The surface covered by this binder was a mostly helical stretch of a DUF86 domain-containing protein from the Terrabacteria group. Isoleucines and a leucine formed a hydrophobic strip there, flanked by acidic side chains, arginines and a histidine. A 94-residue minibinder lay against it, making contacts from three helices.

Target sequence: MTSPETSPRLASIFDDIDDAADAGAELIGRGREAWDDDRLLRLAGEAVIGRIADAANRLPDSVKEVIPDVPWDDIRGIRILVDHIYHRIDYDELRETLDTDVPHLRERLRAWRSR

Starting binder: MPTPEEALYERLRRRTHAGMDEYVRTGGKGVEAYLAEHASAFDRRRALVKQVRDPAVRHRLYYLSVQVYVFGKHDPELGEDVLELIRRYVERDR

Predicted complex (target, then binder):
Amino acid sequence: MTSPETSPRLASIFDDIDDAADAGAELIGRGREAWDDDRLLRLAGEAVIGRIADAANRLPDSVKEVIPDVPWDDIRGIRILVDHIYHRIDYDELRETLDTDVPHLRERLRAWRSR
Amino acid sequence: MPTPEEALYERLRRRTHAGMDEYVRTGGKGVEAYLAEHASAFDRRRALVKQVRDPAVRHRLYYLSVQVYVFGKHDPELGEDVLELIRRYVERDR
Repeated sequence: MTSPETSPRLASIFDDIDDAADAGAELIGRGREAWDDDRLLRLAGEAVIGRIADAANRLPDSVKEVIPDVPWDDIRGIRILVDHIYHRIDYDELRETLDTDVPHLRERLRAWRSR
Repeated sequence: MPTPEEALYERLRRRTHAGMDEYVRTGGKGVEAYLAEHASAFDRRRALVKQVRDPAVRHRLYYLSVQVYVFGKHDPELGEDVLELIRRYVERDR
């Protein structure tokens, strides 16, 4: 059968990324001033990135290879940093990741699913 | 033929892939001790990245610095090569 390529496992990974991306969009929607002033928002941003990085690592390499405009190697690196939390996360760059890279990843995955 | 910068990116890509495979295989054993030992080198690279004026370049170089930090374990020259790359971007002025 030529049913969708999306297995239950792959669909679960996409749902995890979508859910985390929604949370990221909500954090960004609170505005730059809130982000700079509220440590809890920054901690939530760490959790969002951790969830996305973990889900992305579960994606098969065959999927990643056909979406080369997502920075998979950056995701591999930040996963390790977030998992161990050594206070080396740059919150300005984390905010940019949530504002730009995460929506880009979501858009590219959605486009790949729709072929 | 790759430029020196392109060659550095490919070298880092190989290290990142091998490092992630090792991390998964070992369950992250020893990773916290390693990260603590190399934190000063990462902080030095990060301080230079903050001086890069182009925000998009700065963002990408930050993530390059993270990859070097977490996956540069077996290539001690990689950190210095990436530091020099960052220094060149800082010195461009625009």

Every structure and outcome here was computed, and none was measured in an assay. A script chose the replacements, and each mutant was built on the current lead, the best design up to that point, and compared with it.

## Mutant 1: Y63W

We begin on the binder's third helix, where Tyr63 rested against target Asp74 and Ile78 and hydrogen-bonded to Thr97. With Y63W in place, predicted binding fell. Tryptophan kept target Ile78 and Thr97 and reached Leu81, but left Asp74, and the binder lost some packing against target Arg76 and Gly77. The larger ring may have disturbed the surrounding fit.

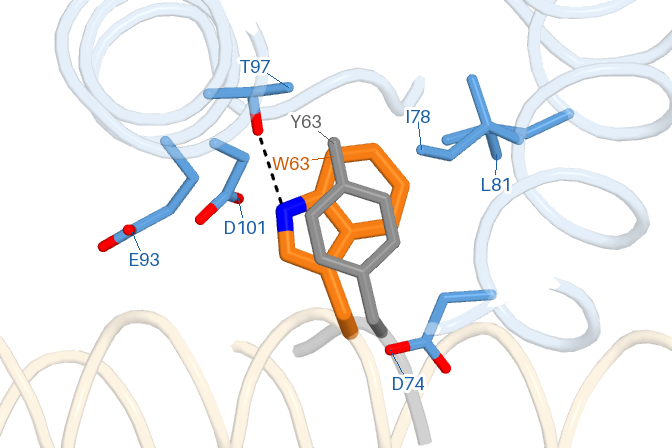
Y63W, with the old side chain in gray, the new one in orange, and target residues including Asp74, Ile78, Leu81 and Thr97 in blue. Dashes in these pictures mark polar contacts in a single prediction; the text goes by what most predictions agree on, which may be fewer bonds.

## Mutant 2: Y62H

Next door, binder Tyr62 lay against target Asp90 and Glu93 and hydrogen-bonded to the Asp90 backbone. After Y62H, the binder was predicted to bind more loosely. Histidine retained only the Glu93 contact, probably because it was too short to reach the target loop.

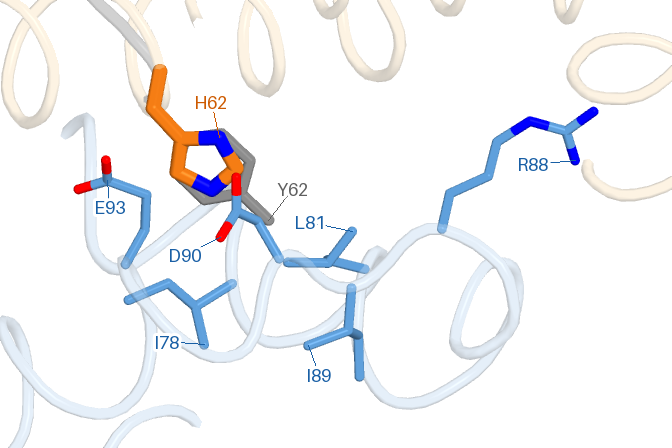
Y62H beside target Ile89, Asp90 and Glu93.

## Mutant 3: R60N

Binder Arg60, also on helix 3, formed salt bridges with target Asp74 and Asp101. Compared with the current lead, still the starting design, R60N produced far looser predicted binding. The binder adopted a different pose, with the asparagine hydrogen-bonded to target Asn57. The positive charge had plausibly helped orient it over the acidic patch.

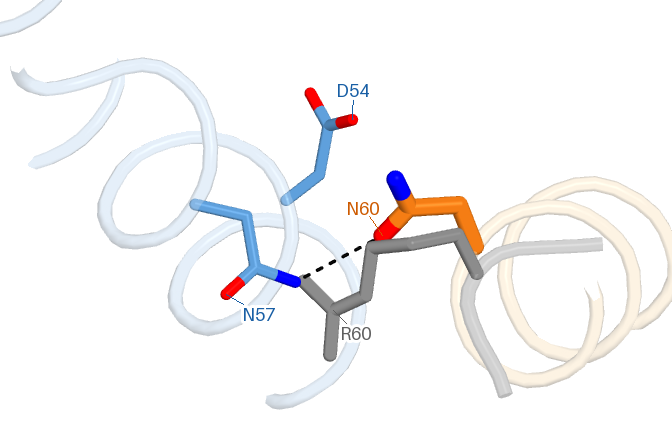
R60N near target Asp54 and Asn57, with the old binder laid onto the new pose.

## Mutant 4: A7E

Ala7, early in binder helix 1, had no lasting contact with the target. What A7E did to predicted binding was strengthen it, and this mutant became the current lead.

The glutamate made no lasting contact either, but contacts changed farther along the helix. Binder Arg13 gained a salt bridge to target Asp74, while binder His17 switched its hydrogen bond from target Asp73 to Asp74 and settled against Asp73. Binder Thr16 let go of target Asp73 and Arg76. The benefit therefore appeared to be indirect.

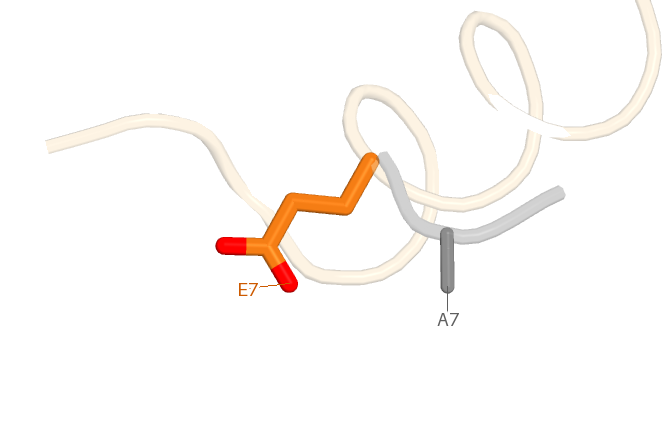
A7E, with the old binder laid onto the new pose and no target residue near enough to draw.

## Mutant 5: E32D

In the new lead, Glu32 on binder helix 2 had no consistent target partner. With E32D in place, modelled binding stayed about level. Aspartate only grazed target His84, so shortening this acid seemed to change little.

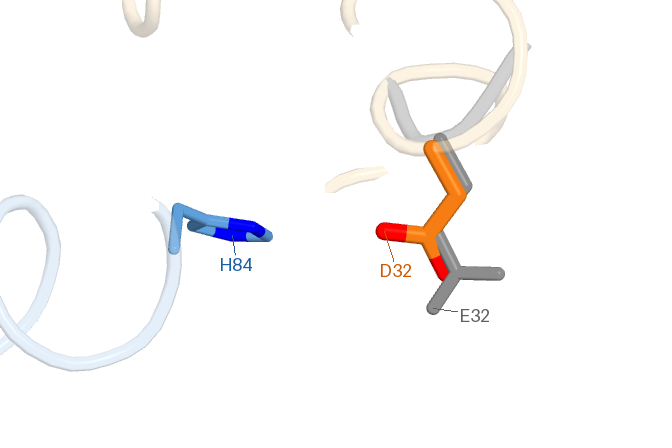
E32D beside target His84.

## Mutant 6: V24K

Val24, on binder helix 1, just brushed target Ile80. After V24K, the binder was expected to bind far more loosely. Lysine found no stable partner, and binder Arg13 and His17 lost their bonds to target Asp74, contacting Asp73 and Arg76, respectively, instead. A long, charged side chain near the hydrophobic strip may have unsettled the helix.

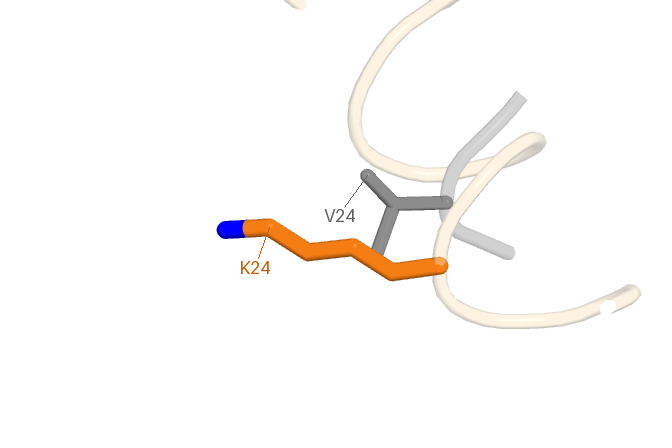
V24K, with the old binder overlaid on the new pose and no target residue within drawing range.

## Mutant 7: D43Q

Asp43, on binder helix 2, formed a salt bridge with target Arg88. Against the current lead, D43Q produced roughly equivalent predicted binding and was not kept. The bridge disappeared, but binder Arg46 traded its closeness to the like-charged Arg88 for a salt bridge with target Asp90, which may have compensated.

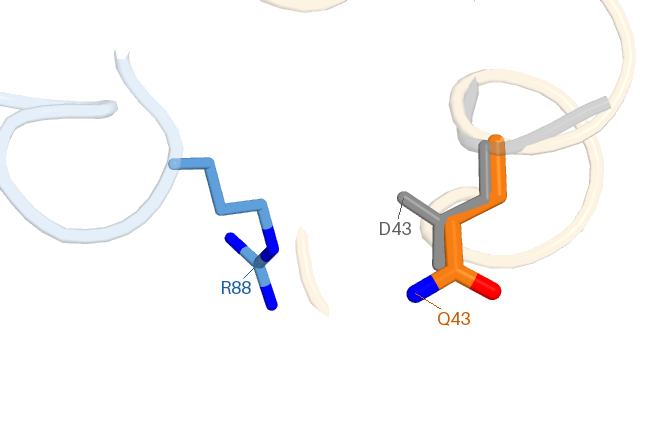
D43Q beside target Arg88.

## Mutant 8: A39D+V66W+Y69V

Binder Ala39, on helix 2, skimmed target Arg88. On helix 3, binder Val66 touched target Leu81 and Ile85, and binder Tyr69 also touched Ile85. What A39D+V66W+Y69V did to computed binding was weaken it greatly.

Yet the aspartate bridged to Arg88, the tryptophan added target Val82, and the new valine still reached Ile85. These contacts did not explain the loss, and no single replacement could be blamed.

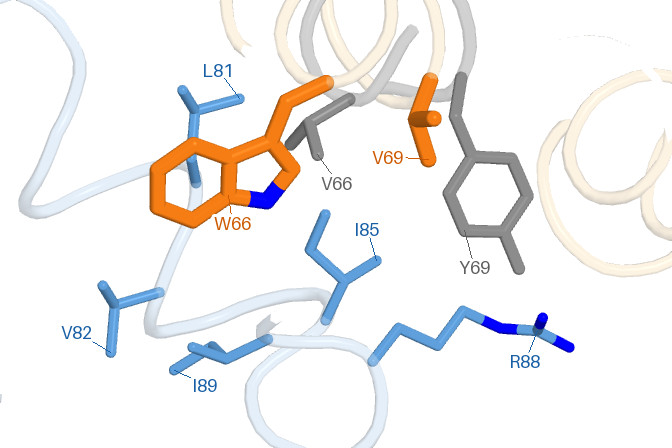
V66W and Y69V among target Leu81, Val82, Ile85 and Arg88.

## Mutant 9: M20Q+Y23S+L35T

On helix 1, binder Met20 lay against target Arg76, while binder Tyr23 covered target Ile80 and His84 and hydrogen-bonded to the latter. Binder Leu35 met His84 from helix 2. With M20Q+Y23S+L35T in place, predicted binding fell steeply.

Glutamine still touched Arg76, but serine and threonine lost hold of the target, and the pose shifted. Small polar groups probably could not replace the packing around Ile80 and His84, though the replacements were not tested separately.

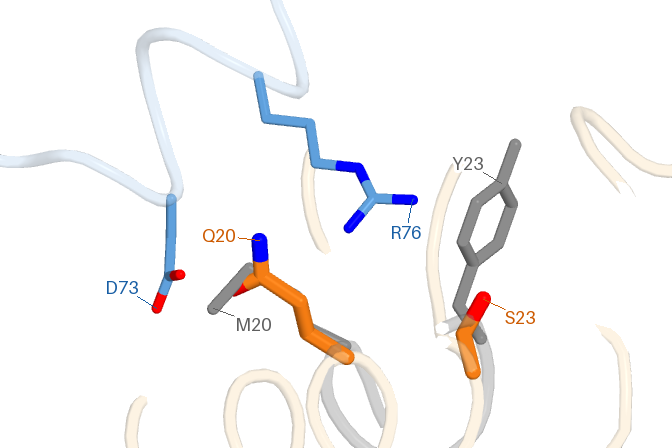
M20Q and Y23S with target Asp73 and Arg76, the old binder laid onto the new pose.

## Mutant 10: H17K+R58K+Y63R

On helix 1, binder His17 touched target Asp73 and hydrogen-bonded to Asp74. On helix 3, binder Arg58 paired with target Glu93, and binder Tyr63 now sat against target Asp74, Ile78 and Leu81, bonding to the Asp74 backbone. After H17K+R58K+Y63R, the binder was predicted to bind much more loosely.

Binder Lys17 had no firm partner, and binder Lys58 scarcely reached Glu93. The new arginine bridged to target Asp74 and Asp101 but gave up Ile78 and Leu81. Apparently the added charge pairs could not repay the combined losses.

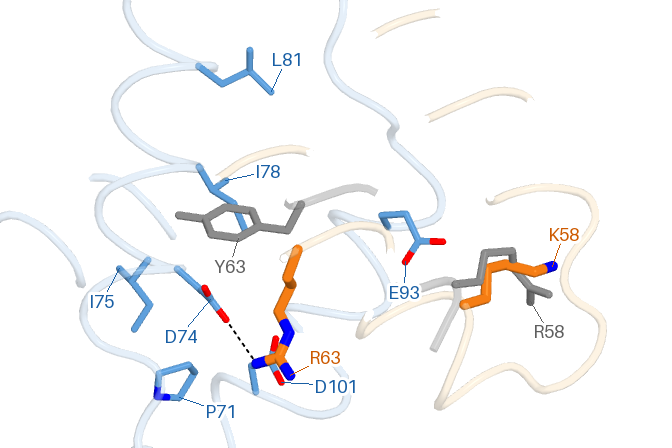
Y63R and R58K with target Asp74, Ile78, Leu81, Glu93 and Asp101.

## Mutant 11: L35F+Y62L+F71L

Binder Leu35 touched target His84, and binder Tyr62 held target Asp90 and Glu93. Farther along helix 3, binder Phe71 covered target Gly77, Ile80 and Leu81. Relative to the current lead, L35F+Y62L+F71L produced looser modelled binding.

The pose shifted, and binder Phe35 met target Ile85 and Arg88. Binder Leu62 only grazed Glu93, and binder Leu71 had no lasting contact. The leucines probably lacked the reach of the rings they replaced, although each replacement's share remained unknown.

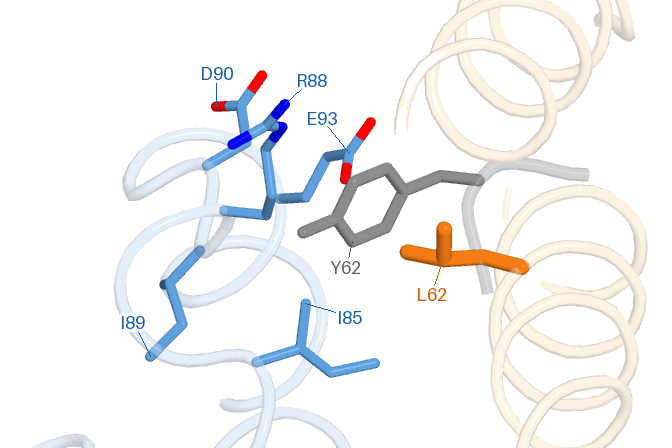
Y62L near target Arg88, Asp90 and Glu93.

## Mutant 12: E22R+D43N+Y63F

Binder Glu22, on helix 1, had no regular target partner, and binder Asp43 bridged to target Arg88. Binder Tyr63 contacted target Ile78, Leu81 and Asp74, with a hydrogen bond to the Asp74 backbone. What E22R+D43N+Y63F did to predicted binding was strengthen it, and all three replacements joined A7E in the current lead.

The new arginine made no lasting target contact, while binder Asn43 and Tyr69 both hydrogen-bonded to Arg88. Phenylalanine kept the tyrosine's packing without its hydrogen bond. A plain ring may suit that partly hydrophobic site, and E22R may have favored the acidic target from a distance, but neither was tested alone.

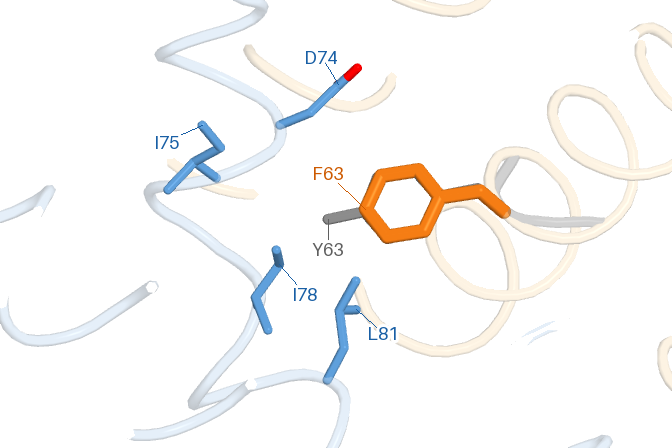
Y63F against target Asp74, Ile75, Ile78 and Leu81.

## Mutant 13: M20L+L35I+F63W

Binder Met20 rested on target Arg76, binder Leu35 on target His84, and binder Phe63 on target Asp74, Ile78 and Leu81. With M20L+L35I+F63W in place, computed binding stayed about level, so the lead stood.

Leucine added target Gly77, and isoleucine kept His84. Tryptophan exchanged Asp74 for a hydrogen bond to target Thr97, while binder Gln67 lost its bond to Asp74 and touched Leu81. Since tryptophan had fared worse in the first mutant, its effect seemed to depend on the surrounding sequence.

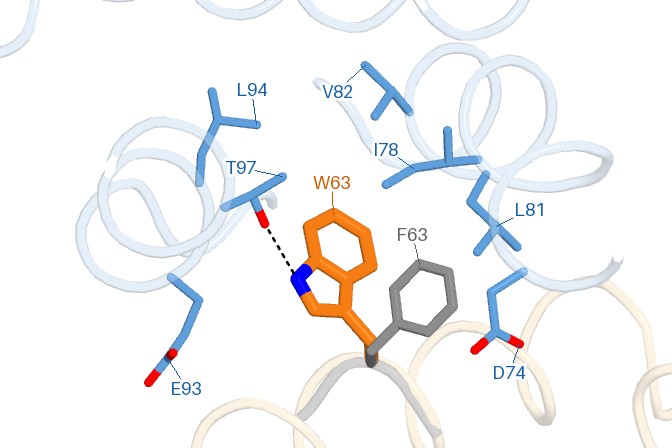
F63W among target Asp74, Ile78, Leu81 and Thr97.

## Mutant 14: M20L

Here binder Met20, lying against target Arg76, was replaced alone. After M20L, the binder was expected to bind much as before. Leucine kept Arg76 and added target Gly77, suggesting that either hydrophobic side chain could serve. The lead retained methionine.

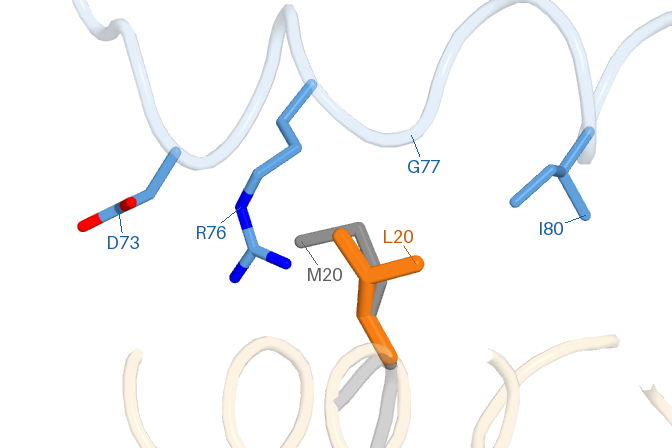
M20L beside target Arg76, Gly77 and Ile80.

## Mutant 15: E32D

In the current lead, binder Glu32 hydrogen-bonded to target His84. Compared with that lead, E32D produced about the same predicted binding and was set aside. The shorter acid hardly reached His84, so that hydrogen bond probably contributed little.

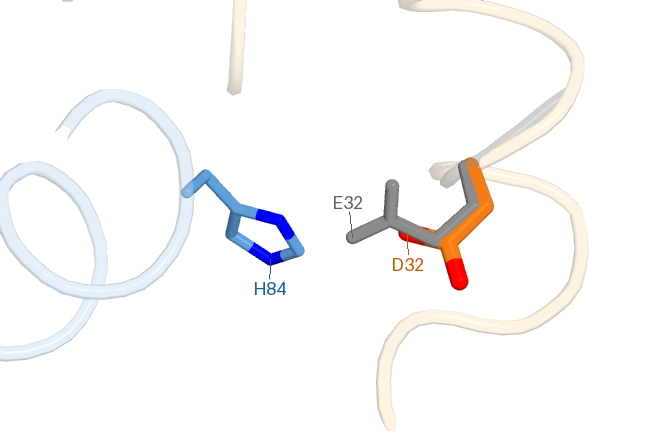
E32D with target His84.

## Mutant 16: V68A

Val68, on binder helix 3, made no persistent target contact. What V68A did to modelled binding was leave it essentially as it was, and the lead was unchanged. Alanine likewise found no partner. Binder Phe71 lost its contact with target Gly77, apparently at little cost.

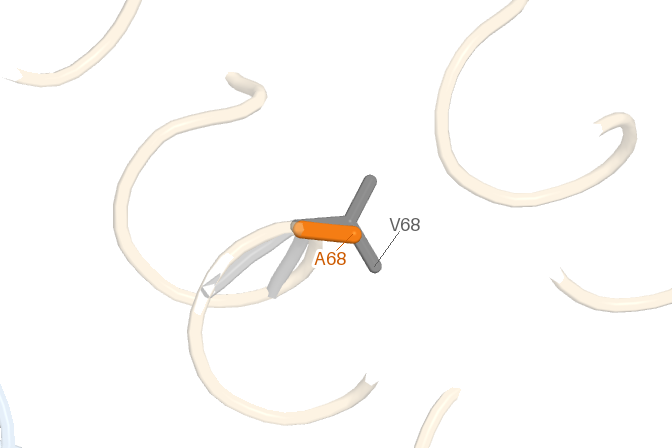
V68A, with no target residue close enough to draw.

## Mutant 17: M20L+L35I+N43D

Binder Met20 and Leu35 touched target Arg76 and His84, respectively, and binder Asn43 hydrogen-bonded to target Arg88. With M20L+L35I+N43D in place, predicted binding stayed roughly level, and none was carried forward. Both hydrophobic replacements kept their partners, and aspartate restored the Arg88 salt bridge. Similar side chains seemed to do similar work.

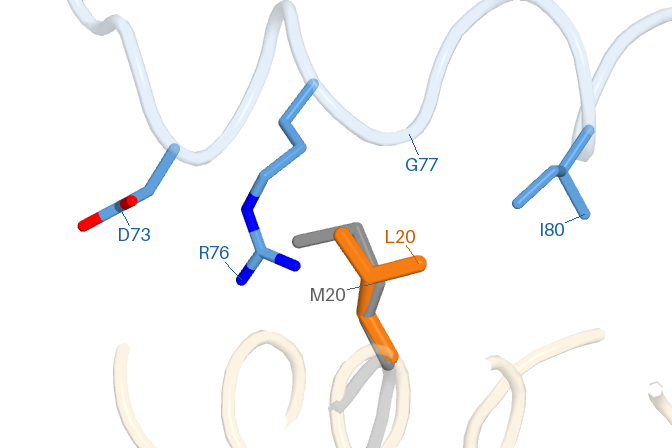
M20L with target Asp73, Arg76, Gly77 and Ile80.

## Mutant 18: N43D

Binder Asn43, hydrogen-bonded to target Arg88, was now replaced by itself. After N43D, the binder was predicted to bind about as before, and the lead stood. The salt bridge returned, while binder Tyr69 lost its hydrogen bond to Arg88. This reversal suggested that the gain in mutant 12 had come from E22R, Y63F or both.

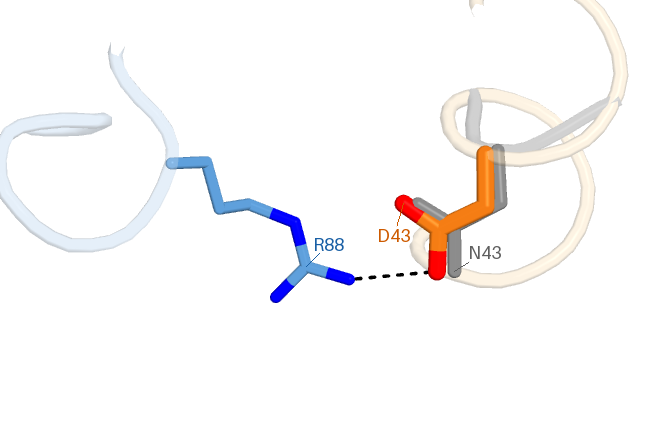
N43D beside target Arg88.

## What the predictions favored

The best design was mutant 12, carrying A7E+E22R+D43N+Y63F. It had a confidently modelled interface and was predicted to bind far better than the starting design.

Final binder: MPTPEEELYERLRRRTHAGMDRYVRTGGKGVEAYLAEHASAFNRRRALVKQVRDPAVRHRLYFLSVQVYVFGKHDPELGEDVLELIRRYVERDR

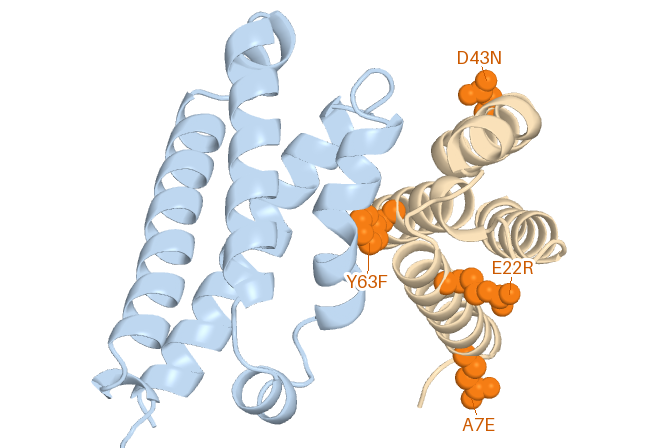
The whole final complex, with the target in pale blue, the binder in pale orange, and the side chains changed from the start as orange spheres.

The predictions favored a binder that covered the target's hydrophobic strip with aromatic rings. Binder Phe63 lay on target Ile78 and Leu81, binder Phe71 on target Gly77, Ile80 and Leu81, and binder Tyr23 on target Ile80 and His84. Mutants that removed these rings fared worse, though always with other replacements present, and tryptophan at binder position 63 or 66 was never part of an improvement. At binder position 62, tyrosine was preferred, probably for its reach to the backbone of target Asp90.

Around the strip, the favored design met the target's acids with basic and hydrogen-bonding groups: binder Arg13 and His17 at target Asp74, binder Lys50 at target Asp90 and Asp92, and binder Arg58 and His59 at target Glu93. Glutamate at binder position 7 helped without a lasting contact of its own, while binder positions 20, 32, 35, 43 and 68 tolerated conservative replacements.

The predictions argued against lysine at binder position 24 and against replacing binder Arg60 with asparagine, although that arginine's salt bridges were not among the final contacts. They also warned against trading established packing for new salt bridges, which appeared even in mutants expected to bind far more loosely.